The target is a phage tail protein from Phycisphaerales.

Target sequence: MASSYKGLDLFGSGPHRFSQGLAGLAIEPRWRVTGNSTDTGTLPLGDLEPEVVVTGRLVASTEAALWTLRRAIADLAVLSAGAGVLVDHFGHSYADMWLIEYAEADRVDSGRVWSIGYTARFRDFETL

Starting binder sequence: PPSDEEFERYLLENYFDDFLQFAKVAAEAEGKYSEEEFMEALQDPEWYQEIMQEFMDWWREIEQ

Structure prediction before any mutation:
Amino acid sequence: MASSYKGLDLFGSGPHRFSQGLAGLAIEPRWRVTGNSTDTGTLPLGDLEPEVVVTGRLVASTEAALWTLRRAIADLAVLSAGAGVLVDHFGHSYADMWLIEYAEADRVDSGRVWSIGYTARFRDFETL
Amino acid sequence: PPSDEEFERYLLENYFDDFLQFAKVAAEAEGKYSEEEFMEALQDPEWYQEIMQEFMDWWREIEQ
Repeated sequence: MASSYKGLDLFGSGPHRFSQGLAGLAIEPRWRVTGNSTDTGTLPLGDLEPEVVVTGRLVASTEAALWTLRRAIADLAVLSAGAGVLVDHFGHSYADMWLIEYAEADRVDSGRVWSIGYTARFRDFETL
Repeated sequence: PPSDEEFERYLLENYFDDFLQFAKVAAEAEGKYSEEEFMEALQDPEWYQEIMQEFMDWWREIEQ
């Protein structure tokens, strides 16, 4: 089944996989929070929001079509685009995900098809 | 590491729709835009093997 973000097929032109990013607790040494070097121990500051990472390759028949695929993702990595639903190959749904990072490989490959590797990171966070 | 035959089976079992989309893009790159032309390309064993090999190579790259 096809993956999607905000109901858009952003990644399906080529191979892509979903993985879990960082998870756990946000913590600080007690002395860093209090400013007293003799304070020992660790303070929990809260949970880290789940991070989902998509690693893949965009593929298109022409360079212009590849550029369109690249822009479709990159233009969503802005605050004004807002959060949306991310769905993986198996129908696992992640609500309220922000595209917080989109990074492309160094070069575009050309041959039978045009392609580029990328990483996209999603996180569920609250805006103030 | 899985053999090519094992990996091909895994991809077809788990990522068949992804493979079809990739194959369609490859056919379009060769000027084959119709459903009939695409189906004919998929039935060509040499073409199929080239496309599947490219798909496996890219998948192996991203799984590392």

Nothing here has been measured: all structures and effects on binding are a model's predictions.

## Design 1

What do D17S and D18A do in the binder's first helix?

Prediction: The pair is computed to be unfavorable. In the template, so far the starting binder, D17 grazes target M1 and D18 hydrogen-bonds to target H89. Alanine cannot make that bond, but the variant has no reliable placement, leaving the cause unclear.

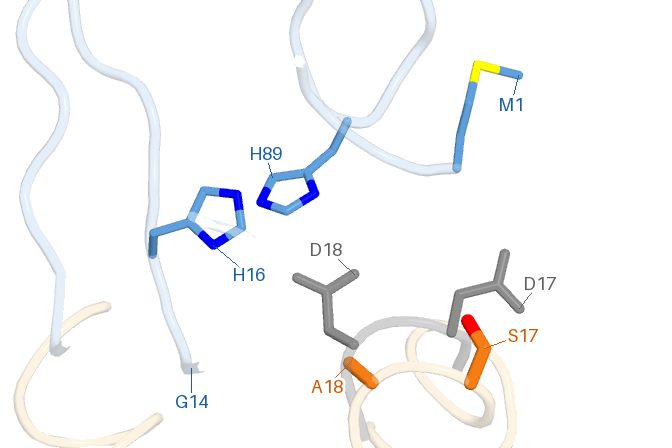
D17S and D18A near target M1, H16 and H89, with old side chains gray, new ones orange and target residues blue. Only one of the repeated predictions is pictured each time, with dashes for its possible hydrogen bonds; only those that persist from model to model count as bonds in the text.

## Design 2

How does the binder take Y15W, D18P and E28V?

Prediction: The modelled interface deteriorates sharply. Template Y15 and D18 both meet target H89, while E28 skims target S61. A larger ring or a helix-straining proline might disrupt the fit, but the model cannot settle on a pose.

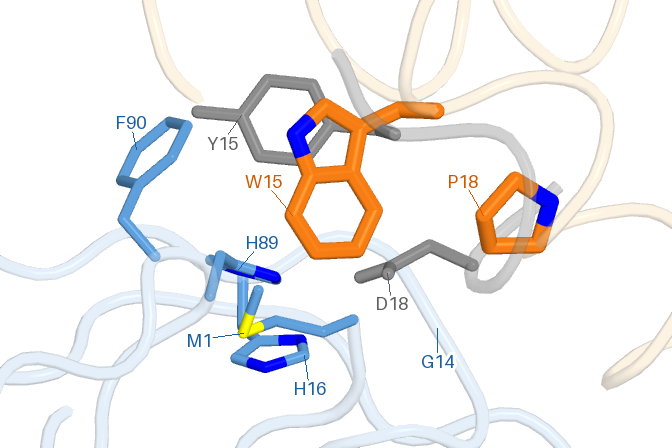
Y15W and D18P, overlaid on the template's pose, near target H16, H89 and F90.

## Design 3

What happens when E50D and I51V shorten neighbors in the binder's third helix?

Prediction: Computed binding is about level, so the template stays. D50 keeps the salt bridge to target R112, while V51 loses isoleucine's contact with it. Binder W59 gains a contact with target R17.

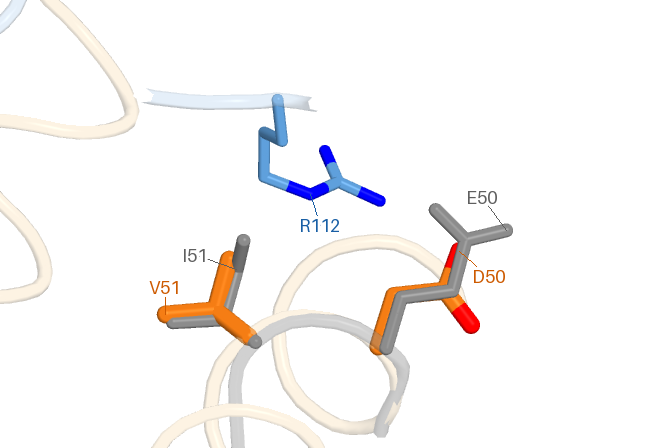
E50D and I51V beside target R112.

## Design 4

How do Y15H, F22A and E63N fare together?

Prediction: This design comes out far behind, with no dependable pose. Template Y15 rests against target H89, F22 covers target V59, and E63 brushes target R17. Removing the F22 ring may leave a hydrophobic gap, though its share of the loss is unknown.

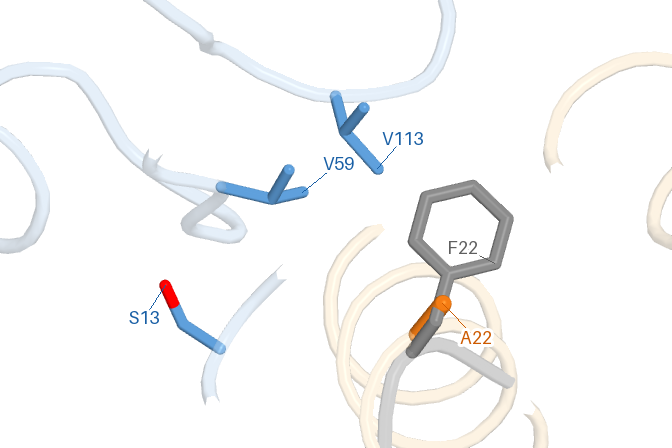
F22A, overlaid on the template's pose, near target S13, V59 and V113.

## Design 5

What does the single replacement F55Y do?

Prediction: It is predicted to boost binding greatly, and this design becomes the template. Both rings lie against target P15 from the binder's third helix, and aromatic faces suit proline well. The contact is unchanged, so it does not explain why the added hydroxyl helps.

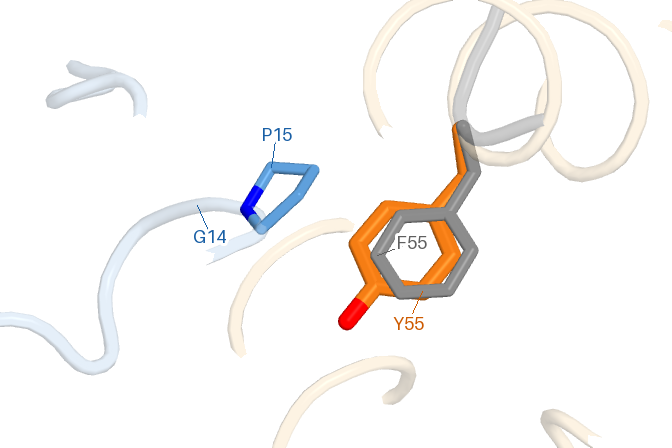
F55Y beside target G14 and P15.

## Design 6

What follows from F22N, A29N and E63F?

Prediction: The set is computed to be strongly unfavorable, and its docking is uncertain. Template F22 touches target V59, A29 sits against target S61, and E63 only skirts target R17. Polar asparagine may be a poor partner for valine, or too large at position 29.

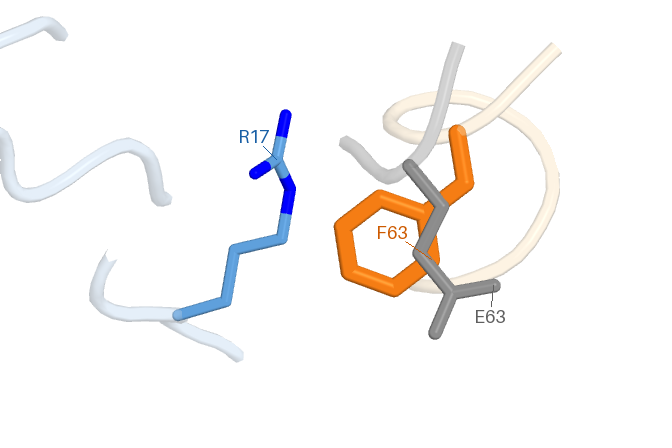
E63F, overlaid on the template's pose, near target R17.

## Design 7

Does E63Q, near the end of the binder's third helix, matter?

Prediction: Modelled binding hardly moves, and the template is kept. Glutamine, like glutamate, only grazes target R17, so the charge appears unimportant. Extra contacts from binder E54 to target R112, and binder W58 to target V59 and V113, bring no clear benefit.

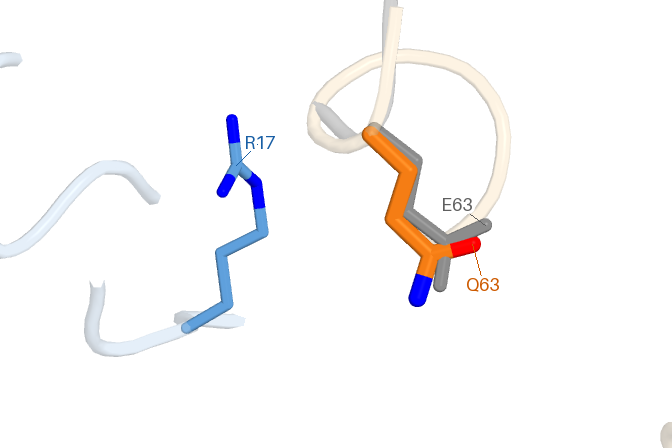
E63Q beside target R17.

## Design 8

What is the effect of Q21E, V25H and E28T in the first helix?

Prediction: They are expected to diminish binding severely, and no trustworthy pose emerges. Template Q21 lies along target G12 and S13, V25 nestles against target V59, A60 and S61, and E28 is marginal at target S61. Histidine may crowd valine's niche, or glutamate may repel nearby target D9.

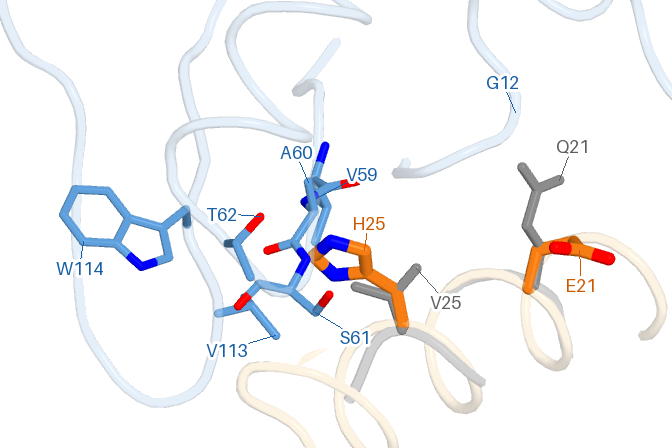
V25H and Q21E, overlaid on the template's pose, near target G12, V59, A60 and S61.

## Design 9

How does the binder respond to V25T and W58M?

Prediction: The modelled interface improves, and both replacements enter the template. T25, similar to valine in shape, keeps target V59, A60 and S61. Flexible M58 retains tryptophan's contacts with target P15 and R57 and adds V59. Binder E54 gains contact with target R112, while binder Q21 eases off target G12. Neither replacement can be credited alone.

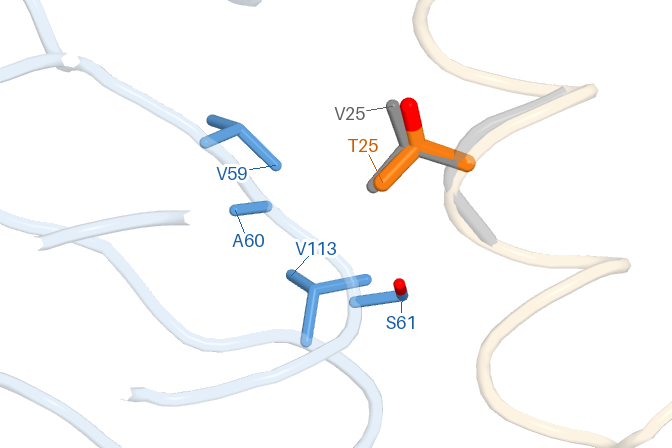
V25T beside target V59, A60 and S61.

## Design 10

Where do D18N and Y55R leave the binder?

Prediction: It falls far behind, without a credible placement. Template D18 hydrogen-bonds to target H89, which asparagine could in principle also do. Trading the Y55 ring on target P15 for a charged chain seems the likelier cause, since that position has already proved sensitive.

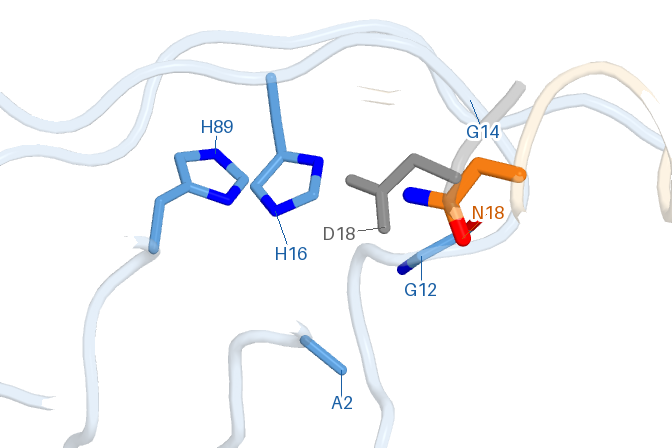
D18N near target G14, H16 and H89.

## Design 11

What comes of F22I, K24R and M58W?

Prediction: The computed result is roughly a tie, leaving the template in place. I22 still meets target V59, suggesting that a nonaromatic hydrophobe can serve. Position 24 stays clear of the target, and W58 adds target V113 to methionine's contacts. Binder Q21 gains hydrogen bonds to the backbone of target G12 and S13, but binder Y15 and D18 release target H89, and binder T25 loses target V59.

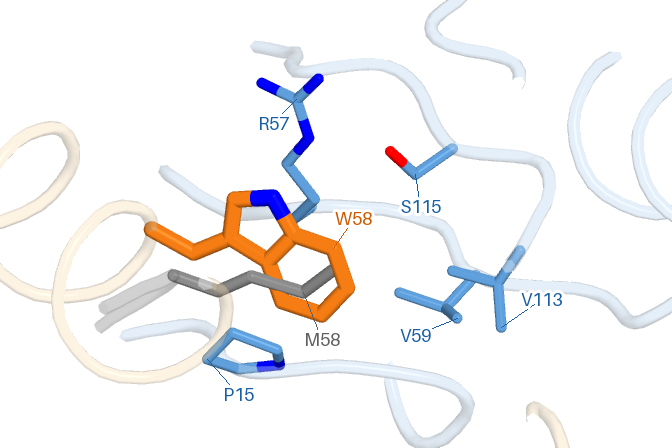
M58W among target P15, R57, V59 and V113.

## Design 12

How do A29M and I62E perform?

Prediction: Together they are computed to be highly unfavorable, and the binder's position is unresolved. Template A29 adjoins target S61, while I62 fits against target P15, H16, T55 and G56. Burying a charge there could be costly, as could extra bulk at position 29.

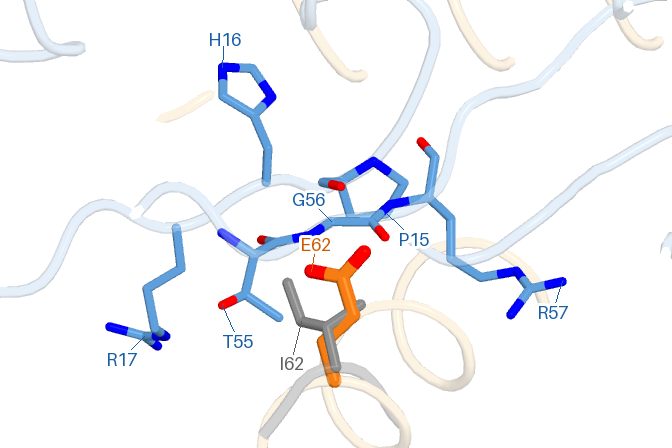
I62E, overlaid on the template's pose, among target P15, H16, T55 and G56.

## Design 13

What changes with D18P, E30N and E50K?

Prediction: Modelled binding stays about the same, and so does the template. P18 and binder Y15 lose target H89. N30, K50 and binder E54 make no salt bridges to target R112, and K50 puts a like charge against it. New contacts may compensate: binder Q21 hydrogen-bonds to the target G12 backbone, binder F22 reaches target V113, and binder I62 meets target R17. The lost contacts look dispensable here, and D18P alone probably does not explain design 2.

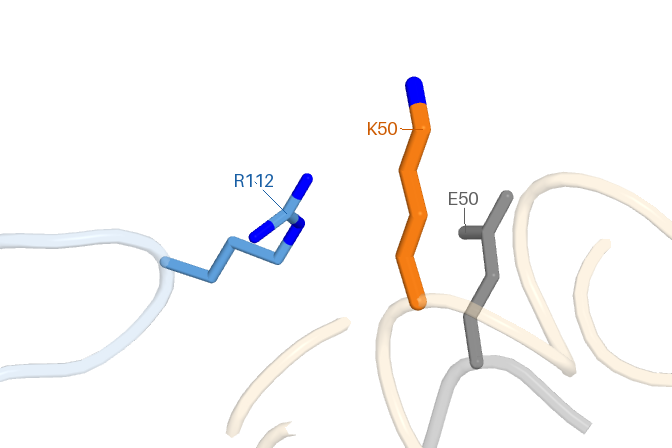
E50K beside target R112.

## Design 14

What do Q21R, Q49R and M58W bring?

Prediction: The design comes out about even and is not carried forward. Where Q21 is only loosely engaged, R21 forms a salt bridge with target D9 and lies against target G12 and S13. Position 49 has no lasting contact either way. W58 keeps target P15 and R57 but trades target V59 for D109. Gains and losses may cancel.

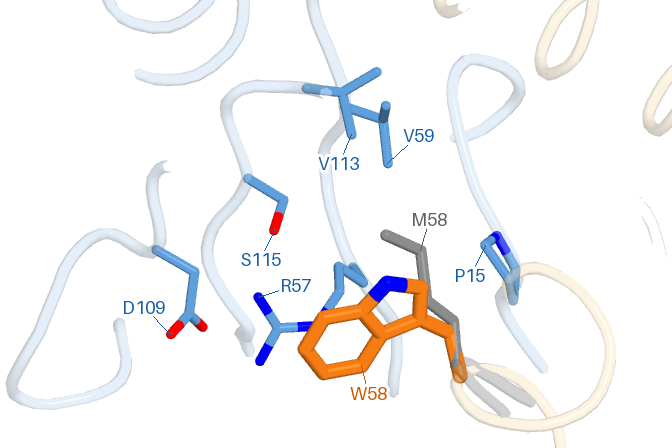
M58W near target P15, R57, V59 and D109.

## Design 15

What happens with F22K and W59E?

Prediction: Binding is predicted to diminish drastically, with no convincing pose. Template F22 shields target V59, and W59 leans on target P15 and H16. Both replacements put charges where rings made contact, probably sacrificing hydrophobic burial.

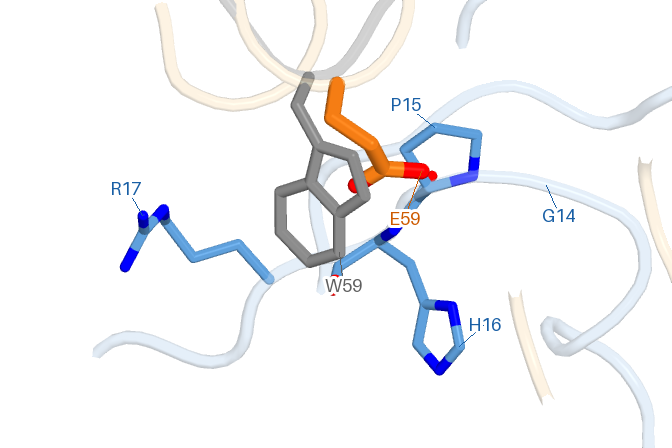
W59E, overlaid on the template's pose, near target P15, H16 and R17.

## Design 16

What is the result of Q21R, A26Y and E63L?

Prediction: This design comes out ahead and becomes the template. R21 again pairs with target D9 and contacts target G12 and S13. Y26 lies against target R112 and V113, which alanine scarcely reaches, while L63 remains marginal at target R17. Binder F22 gains target P15 and binder I62 gains target R17, but binder I51 and E54 leave target R112. The new ring is a plausible contributor, though it is never tried alone.

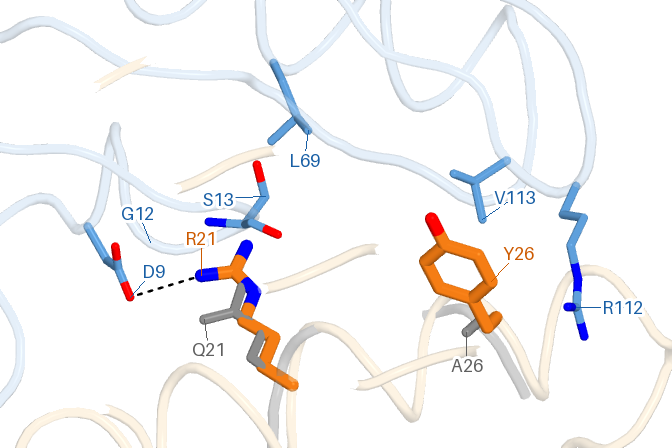
Q21R and A26Y near target D9, G12, S13, R112 and V113.

## What the target wants

Design 16 is the best overall, far ahead of the start in the prediction and with a confidently modelled interface. It carries Q21R, V25T, A26Y, F55Y, W58M and E63L.

Final binder sequence: PPSDEEFERYLLENYFDDFLRFAKTYAEAEGKYSEEEFMEALQDPEWYQEIMQEYMDMWREILQ

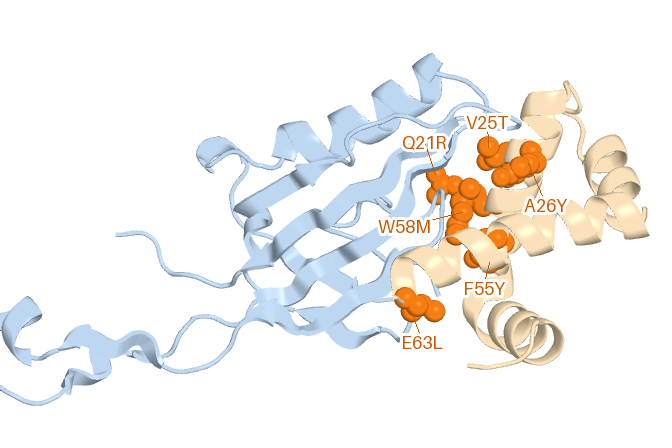
The final complex, with the target pale blue, the binder pale orange and side chains that differ from the start as orange spheres.

The predictions favor a largely hydrophobic cover over target P15 and V59, built from binder positions 22, 55, 58, 59 and 62. Tyrosine at 55 is the only gain traced to a single replacement. Phenylalanine or isoleucine suits 22, methionine or tryptophan suits 58, and the best design retains W59 and I62.

Around this core, they favor small residues at binder positions 25 and 29 near target S61, arginine at 21 facing target D9, and tyrosine at 26 against target R112 and V113. Binder contacts with target H89 and salt bridges to target R112 survive in the final design but appear less essential, and position 63 is tolerant.

The predictions argue against charges at binder positions 22, 55, 59 and 62, alanine or asparagine at 22, and added bulk at 25 or 29. Each of these warnings is an inference from designs with several replacements.